# Side-chain replacements in a nanobody against pyruvate dehydrogenase protein X

The target is the pyruvate dehydrogenase protein X component.

Target sequence: GSSGSSGIKILMPSLSPTMEEGNIVKWLKKEGEAVSAGDALCEIETDKAVVTLDASDDGILAKIVVEEGSKNIRLGSLIGLIVEEGEDWKHVSGPSSG

Starting nanobody, numbered sequentially along the chain: QVQLQESGGGLVQPGGSLRLSCAASGLIISNNIMSWYRQAPGKERELVATTNLEGIPPQYADSVKGRFTISRDNAKNTVSLQMNSLKPEDTAVYYCNLLDLSSERWSSYWGQGTQVTVSS

Modelled complex:
């Protein structure tokens, strides 16, 4: 086996028991940017509210999996990856896409 | 234990084609993200292509768009990179990468690499 990076998944949060999807309005952190627990990661639009998704852990935002402007993202879907401090984040990120 | 094994590299003339393959063992690739990276001598490793999750279109580096196609075969637990219209600047070691999303945390794994040389 080959070793690589590891870390924490960022999932579309469950903000309401009746909502099955959310829209990513805007990412508030960039790939490669340090993240502390409690930092705002992105703005998610639900029914008629826009809510920030805050980081639960320290690390570096290594990959944005679901880009801003994406709509109808099911709850629990993977939207990003955080790598632990000291890990090489560059080898996790994919090409930027709009 | 997760292992990735690349194959299909070699020497090819400009304008030629090669098909790289990456066989995974130790986990099933169907719910994970597979990518190809490359590294030319003296340069940093760069992303070439990524599958994304099933149902989401693959993504490519601008330098290879229209020439390279990434595909997966879940039955064989492999990912492939079809490389057409090869140019000397495509010369590099190509590495298979897997992002394992099966557990609460994600992990990544790398293959050993396969050499692609484009030269007349």
């Amino acid at each position: 086996g080959s070793s690589g990076s590891s870390g924490i998944k960022i999932l579309m949060p469950s903000l309401s028991p009746t909502m099955e999807e959310g829209n990513i309005v805007k990412w508030l952190k960039k790939e490669g940017e340090a993240v502390s627990a409690g930092d705002a990661l992105c703005e998610i639009e639900t029914d008629k509210a826009v809510v920030t998704l805050d980081a639960s852990d320290d690390g570096i935002l290594a990959k944005i999996v679901v880009e801003e402007g994406s709509k109808n993202i099911r709850l629990g879907s993977l939207i990003g990856l955080i790598v632990e401090e000291g890990e090489d984040w560059k080898h996790v990120s994919g090409p930027s896409s709009g | 234990q997760v292992q990735l094994q690349e194959s299909g590299g070699g020497l090819v003339q400009p304008g030629g084609s090669l098909r790289l393959s990456c066989a995974a063992s130790g986990l099933i690739i169907s719910n994970n993200i597979m990518s190809w990276y490359r590294q030319a001598p003296g340069k940093e490793r760069e992303l070439v292509a990524t599958t994304n999750l099933e149902g989401i279109p693959p993504q490519y580096a601008d330098s290879v768009k229209g020439r390279f196609t990434i595909s997966r075969d879940n039955a064989k637990n492999t990912v492939s990179l079809q490389m057409n219209s090869l140019k000397p600047e495509d010369t590099a070691v190509y590495y298979c990468n897997l992002l394992d999303l099966s557990s609460e945390r994600w992990s990544s794994y790398w293959g050993q690499g396969t050499q692609v040389t484009v030269s007349s």

All structures and binding changes here come from computer predictions of each variant's interface, and none is measured.

1. The first mutant changes nanobody Asn31 to Ile, Ile56 to Gly and Ser108 to Asn. Only Ser108 has steady contacts, hydrogen bonding with the backbone of target Gly4 and Ser5. Predicted affinity is lower, so the starting design remains the template, the best design so far and the base for the next mutant. No reliable pose emerges to explain the loss.

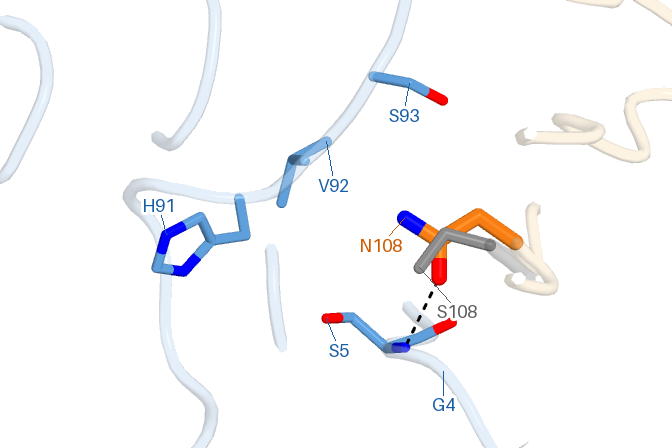
Ser108 to Asn near target Gly4, Ser5 and His91, with the old side chain gray, the new one orange and target residues blue. In every panel, a dashed line is a polar contact in that particular model; the description keeps to bonds found in a majority of the models.

2. Next come Gln59 to Thr, Ser103 to Ala and Tyr109 to Gln. Gln59 and Tyr109 only graze target Glu67 and Ser2, respectively, while the Ser103 backbone hydrogen bonds to target Lys9. The set is expected to enhance affinity and becomes the template. Thr59 rests against target Pro95, Gln109 brushes target Ser2 and Ser3, and nanobody Leu53 gains contact with target Val65. Ala103 keeps the backbone bond, which needs no hydroxyl. The added packing may help, though no replacement can be credited alone.

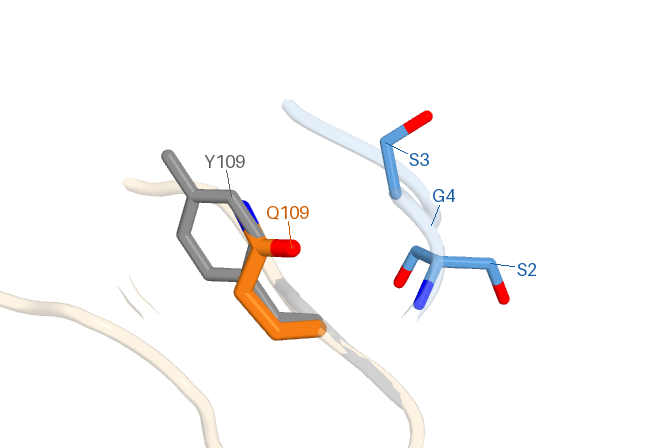
Tyr109 to Gln beside target Ser2, Ser3 and Gly4.

3. This mutant combines Glu54 to Ile, Ala103 to Ser and Ser108 to Asn. Glu54 in CDR2 has no steady partner, whereas in CDR3 Ala103 bonds to target Lys9 and Ser108 to target Gly4 and Ser5. Predicted affinity falls, and the template stays. The complex is too uncertain to reveal a cause.

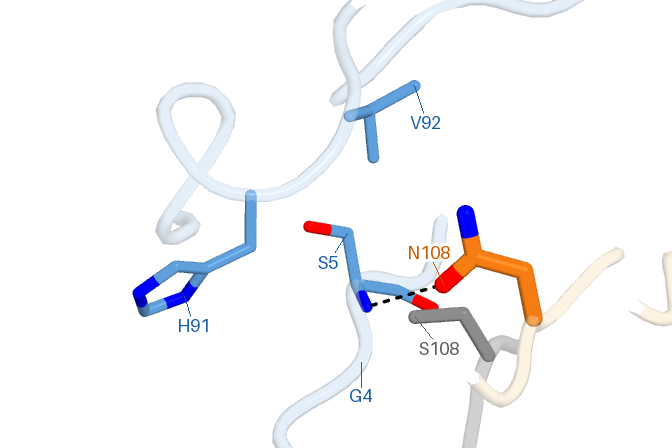
Ser108 to Asn with target Gly4, Ser5, His91 and Val92.

4. Within CDR3, the replacements are Leu99 to Val and Arg105 to Val. Leu99 touches target Lys63 and Val92, and Arg105 lies against target Gly7 while forming a salt bridge with target Glu84. The pair is expected to reduce affinity and is dropped. Val99 meets target Leu81, and Val105 keeps the Gly7 contact without the salt bridge. The pose shifts: despite some new contacts, framework Tyr37 loses its bond to target His91, and framework Leu47 leaves target Gly94 and Pro95. The missing charge pair and the rearrangement could both contribute.

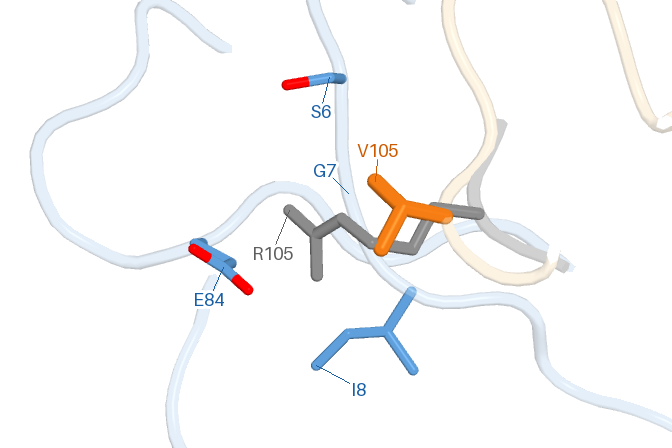
Arg105 to Val near target Gly7 and Glu84.

5. Leu101 to Tyr is paired with Arg105 to Asn. Leu101 contacts target Leu78 and bonds through its backbone to target Lys9, while Arg105 pairs with target Glu84. Predicted affinity is lower than that of the template, which is retained. The mutant cannot be placed with confidence, but a short, neutral asparagine cannot supply the salt bridge, and tyrosine may fit poorly beside Leu78.

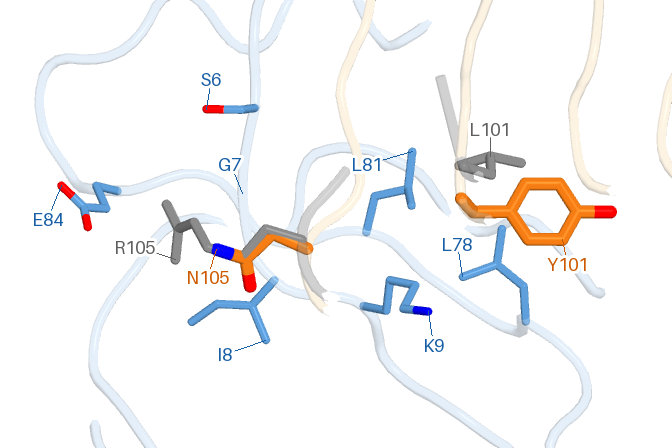
Arg105 to Asn and Leu101 to Tyr among target Gly7, Lys9, Leu78 and Glu84.

6. Ile33 to Tyr in CDR1 accompanies Ser108 to Asn. Ile33 only skims target Lys63, and Ser108 bonds with target Gly4 and Ser5. Predicted affinity is higher, making this the new template. Tyr33 lies against target Pro95, and Asn108 preserves the bonds serine made. In the framework, Tyr37 gains a hydrogen bond to target Ser93 and Arg45 a backbone bond to target His91, while nanobody Leu47 and Leu53 lose packing. Aromatic rings often sit well on proline, which may help here. Asn108 also appeared in two rejected mutants, so those losses did not rule it out.

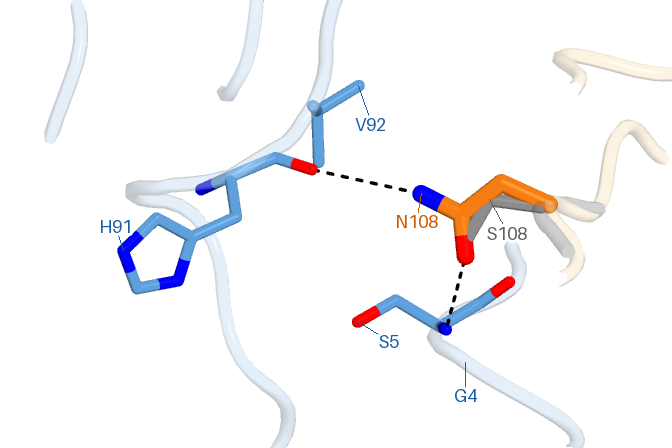
Ser108 to Asn alongside target Gly4, Ser5, His91 and Val92.

7. The replacements are Asn31 to Ile, Tyr33 to Ile, Asn52 to Asp and Ile56 to Gly. Tyr33 touches target Pro95, Asn52 bonds to the backbone of target Ser96, and the other two lack steady contacts. Together they are expected to enhance affinity, and all enter the template. Ile33 covers target Gly94 and Pro95, so an aromatic ring is not required there. Asp52 keeps the hydrogen bond and adds packing against target Pro95 and Ser96, and nanobody Leu53 also reaches that proline. Positions 31 and 56 still have no steady partner, suggesting that the gain comes from a closer fit around Pro95.

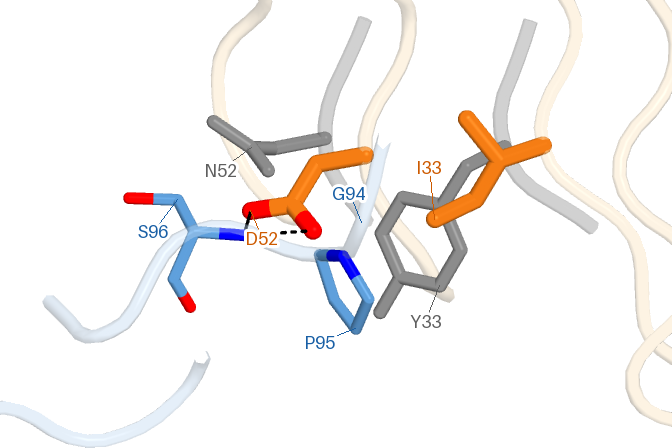
Asn52 to Asp and Tyr33 to Ile beside target Gly94, Pro95 and Ser96.

8. Ser35 to Asn comes with Trp106 to Tyr. Ser35 hydrogen bonds to target Ser93. Trp106 nestles among target residues Ser5 through Lys9, Leu81 through Val83, and Val92, bonding to the backbone of target Gly7, Ile8 and Ile82. Predicted affinity is far lower, and the template stands. No dependable pose is found, but tyrosine's smaller ring and differently placed hydrogen bond donor may not substitute for the indole.

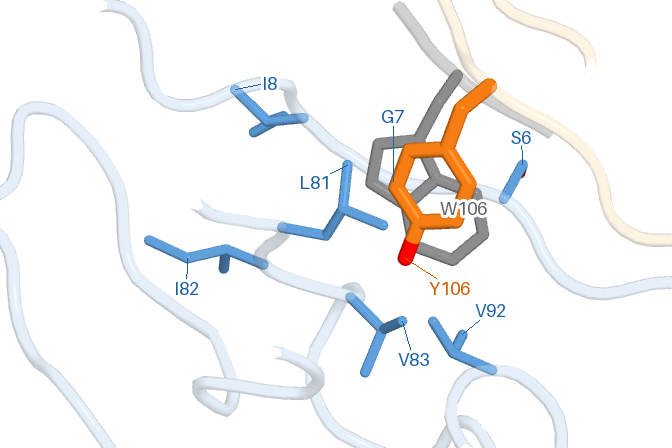
Trp106 to Tyr among target Gly7, Ile8, Leu81, Ile82 and Val92.

9. Two CDR3 neighbors change, Ser107 to Ile and Asn108 to Tyr. Ser107 touches target Ser6, and Asn108 pairs with the backbone of target Gly4 and Ser5. This mutant is expected to reduce affinity greatly and is set aside. Its placement is uncertain, although bulkier side chains might hinder the close approach of the two backbones.

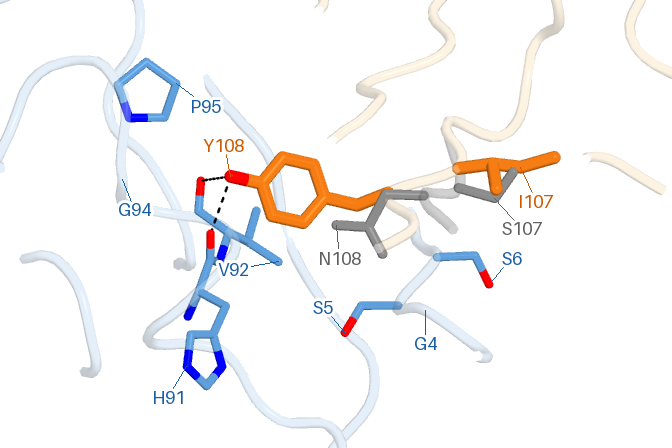
Asn108 to Tyr and Ser107 to Ile near target Gly4, Ser5, Ser6 and His91.

10. Ser35 to Arg and Leu53 to Phe alter residues that contact target Ser93 and Pro95, respectively. Predicted affinity drops steeply, so neither is kept. With no trustworthy pose, crowding is only a guess: both side chains grow, and arginine puts a long, charged group where a small hydroxyl made a hydrogen bond.

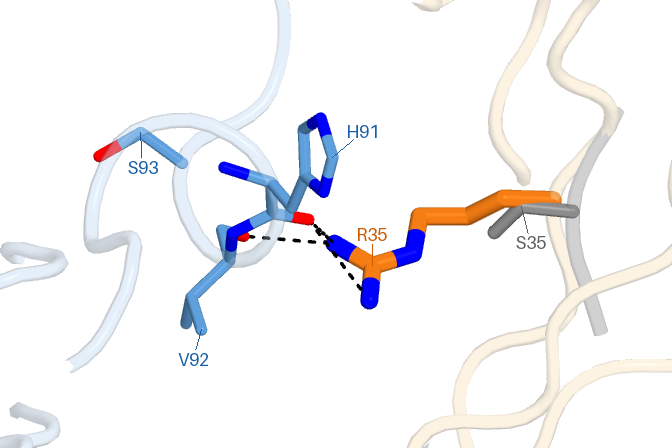
Ser35 to Arg beside target His91, Val92 and Ser93.

11. This mutant carries Asp52 to Asn, Leu53 to Thr, Glu104 to Gly and Trp106 to Phe. Asp52 and Leu53 meet target Pro95, Glu104 grazes target Lys9, and Trp106 bonds to target Ile8 and Ile82. Predicted affinity is much lower, leaving the template unchanged. Phe106 retains most of the packing but, lacking the indole NH, loses both of those bonds. Asn52 keeps its bond to target Ser96 but not its packing, while Thr53 and Gly104 keep their predecessors' contacts. The losses plausibly outweigh new contacts from nanobody Asn108 to target Gly4 and His91.

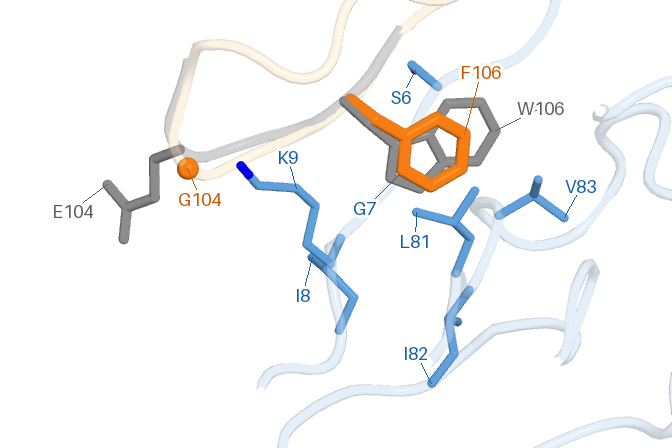
Trp106 to Phe and Glu104 to Gly with target Ile8, Lys9, Leu81 and Ile82.

12. Trp106 to Phe is now paired with Ser107 to Gln. Trp106 sits between target Ile8 and Ile82, and Ser107 against target Ser6. A large reduction in affinity is expected, and the pair is discarded. Phe106 again lacks the bonds to Ile8 and Ile82, and Gln107 only brushes target Ser5 and Ser6. Nanobody Ser35 loses its bond to target Ser93, Asp52 leaves target Pro95, and Asn108 trades a bond with target Gly4 for one with target His91. The recurring loss points toward the indole, although neither phenylalanine mutant isolates it.

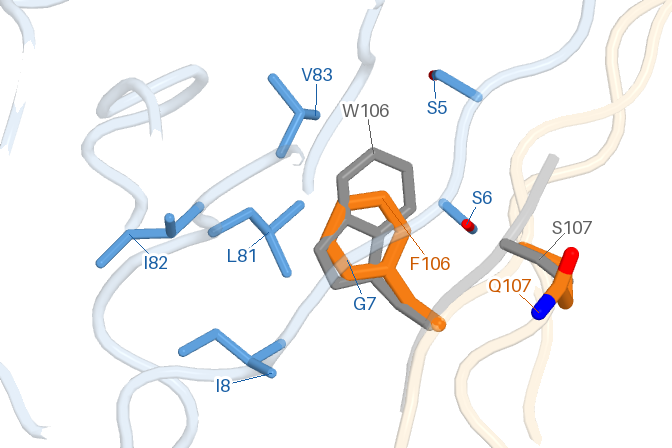
Trp106 to Phe and Ser107 to Gln near target Ser5, Ser6, Ile8 and Ile82.

13. The next set is Asp52 to Asn, Leu53 to Ser, Ala103 to Ser and Gln109 to Tyr. The first two residues touch target Pro95, Ala103 bonds to target Lys9, and Gln109 skims target Ser2 and Gly4. Predicted affinity is far lower, and the template is kept. The binding geometry is unresolved. Three replacements undo parts of earlier gains and serine offers proline less nonpolar surface than leucine, but these effects cannot be separated.

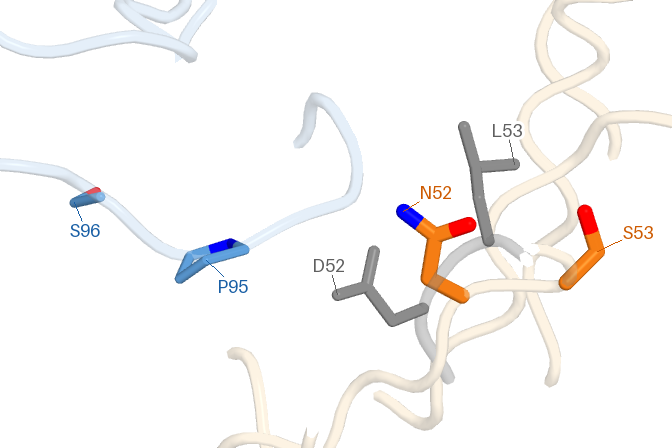
Asp52 to Asn and Leu53 to Ser beside target Pro95 and Ser96.

14. Ser35 to Gly, Asp52 to Gln and Asn108 to Arg each affect a hydrogen bonding residue. Their target partners are Ser93, Ser96 and the Gly4 and Ser5 backbone, respectively. The combination is expected to reduce affinity sharply and is not adopted. No clear pose results, though the missing hydroxyl at 35 and the longer side chains at 52 and 108 could all disturb these bonds.

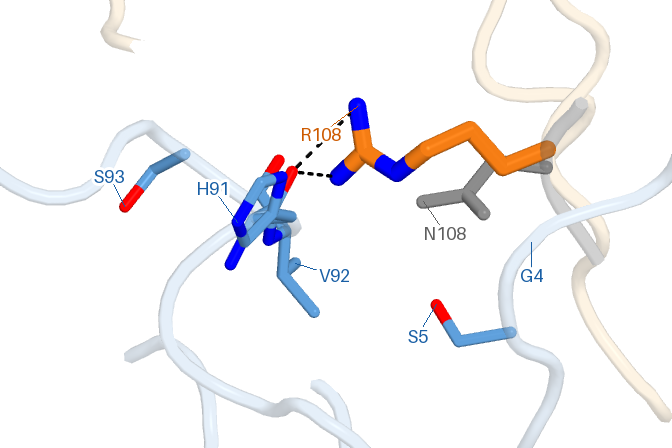
Asn108 to Arg near target Gly4, Ser5, His91 and Ser93.

15. Asp52 to Ile joins Arg105 to Phe. Asp52 bonds to target Ser96, and Arg105 pairs with target Glu84. Predicted affinity falls a long way, so the template holds. The modelled arrangement is unreliable, but neither nonpolar side chain can form a hydrogen bond or salt bridge, which is a likely cost.

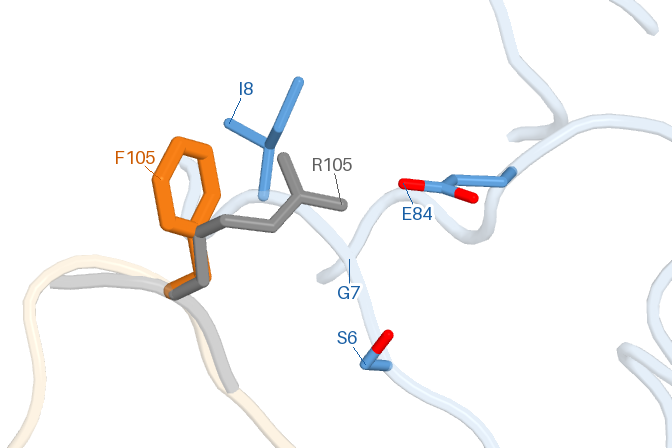
Arg105 to Phe beside target Gly7 and Glu84.

16. Arg105 to Leu and Trp106 to Tyr change the partner of target Glu84 and the ring lodged by target Ile8 and Ile82. Affinity is predicted to be much lower, and both replacements are left behind. There is no convincing pose to inspect, but the result agrees with the earlier mutants that altered either residue.

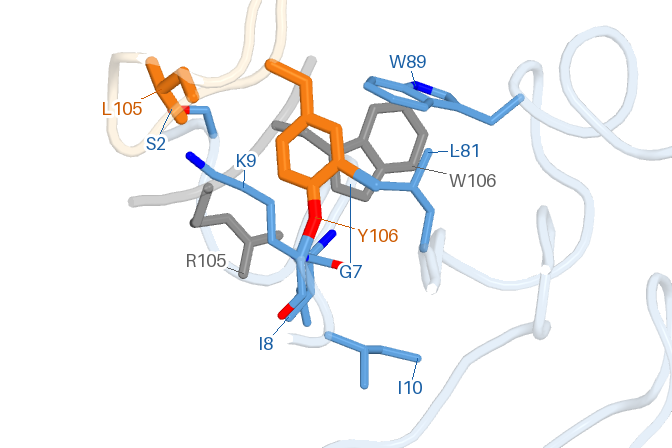
Trp106 to Tyr and Arg105 to Leu with target Gly7, Ile8, Lys9 and Leu81.

17. This mutant has Asp52 to Gln, Leu101 to Phe and Glu104 to Gly. Asp52 contacts target Pro95 and Ser96, Leu101 touches target Leu78 and Pro95 and bonds to target Lys9, and Glu104 grazes that lysine. The replacements are expected to reduce affinity greatly and are not carried forward. The pose is in doubt, so a poorer fit of the larger side chains around Pro95 remains a conjecture.

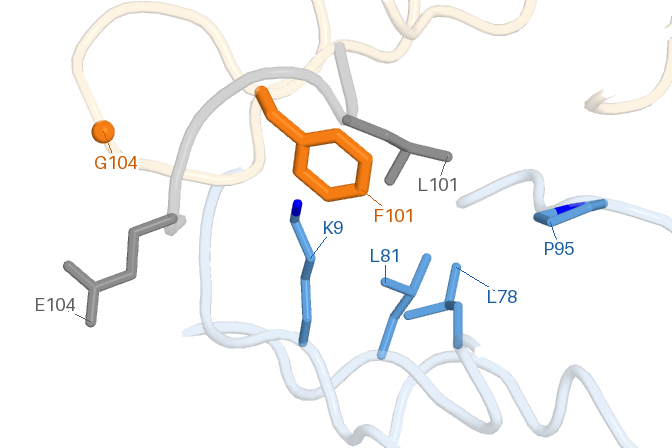
Leu101 to Phe and Glu104 to Gly, laid onto the template's pose, near target Lys9, Leu78, Leu81 and Pro95.

The best design overall is mutant 7, whose predicted affinity is far higher than that of the start and whose interface is modelled with confidence. It carries Asn31 to Ile, Asn52 to Asp, Ile56 to Gly, Gln59 to Thr, Ser103 to Ala, Ser108 to Asn and Tyr109 to Gln.

Final sequence: QVQLQESGGGLVQPGGSLRLSCAASGLIISINIMSWYRQAPGKERELVATTDLEGGPPTYADSVKGRFTISRDNAKNTVSLQMNSLKPEDTAVYYCNLLDLSAERWSNQWGQGTQVTVSS

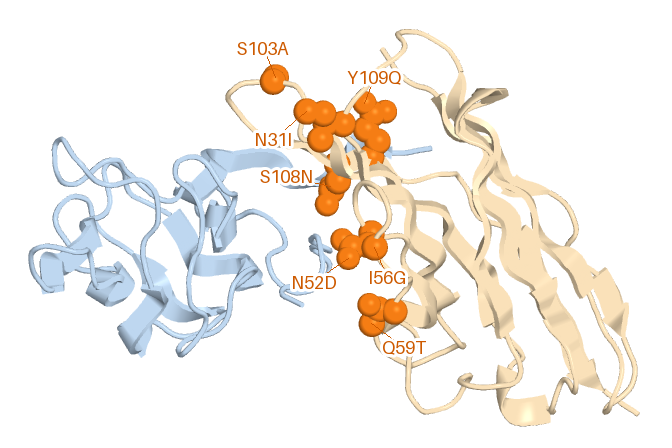
The whole final complex, with the target pale blue, the nanobody pale orange and side chains that differ from the start as orange spheres.

The predictions favor a binder whose CDR3 runs along the target's first strand. Trp106 supplies a large ring and hydrogen bonds beside target Ile8 and Ile82, and Arg105 offers a positive charge to target Glu84. Leu99 and Leu101 provide aliphatic packing against target Leu81 and Leu78. Positions 103, 107 and 108 appear to suit compact side chains, here Ala, Ser and Asn, with much of the bonding done by the backbone.

They also favor a close fit around target His91 through Ser96. Nanobody Ile33, Asp52 and Leu53 surround target Pro95, the hydroxyls of Ser35 and Tyr37 bond to target Ser93, and framework Tyr37, Arg45 and Trp110 lie against target His91. The target's glycine- and serine-rich ends resemble construct linkers, so contacts there may not carry over to the natural protein.

The changes to avoid, by these predictions, are replacing Trp106 even with another aromatic, removing the charge at 105, altering Ser35 or Asp52, and adding bulk at 101, 107 or 108 beyond that of the final design. Because every mutant combines replacements, each of these preferences remains an inference.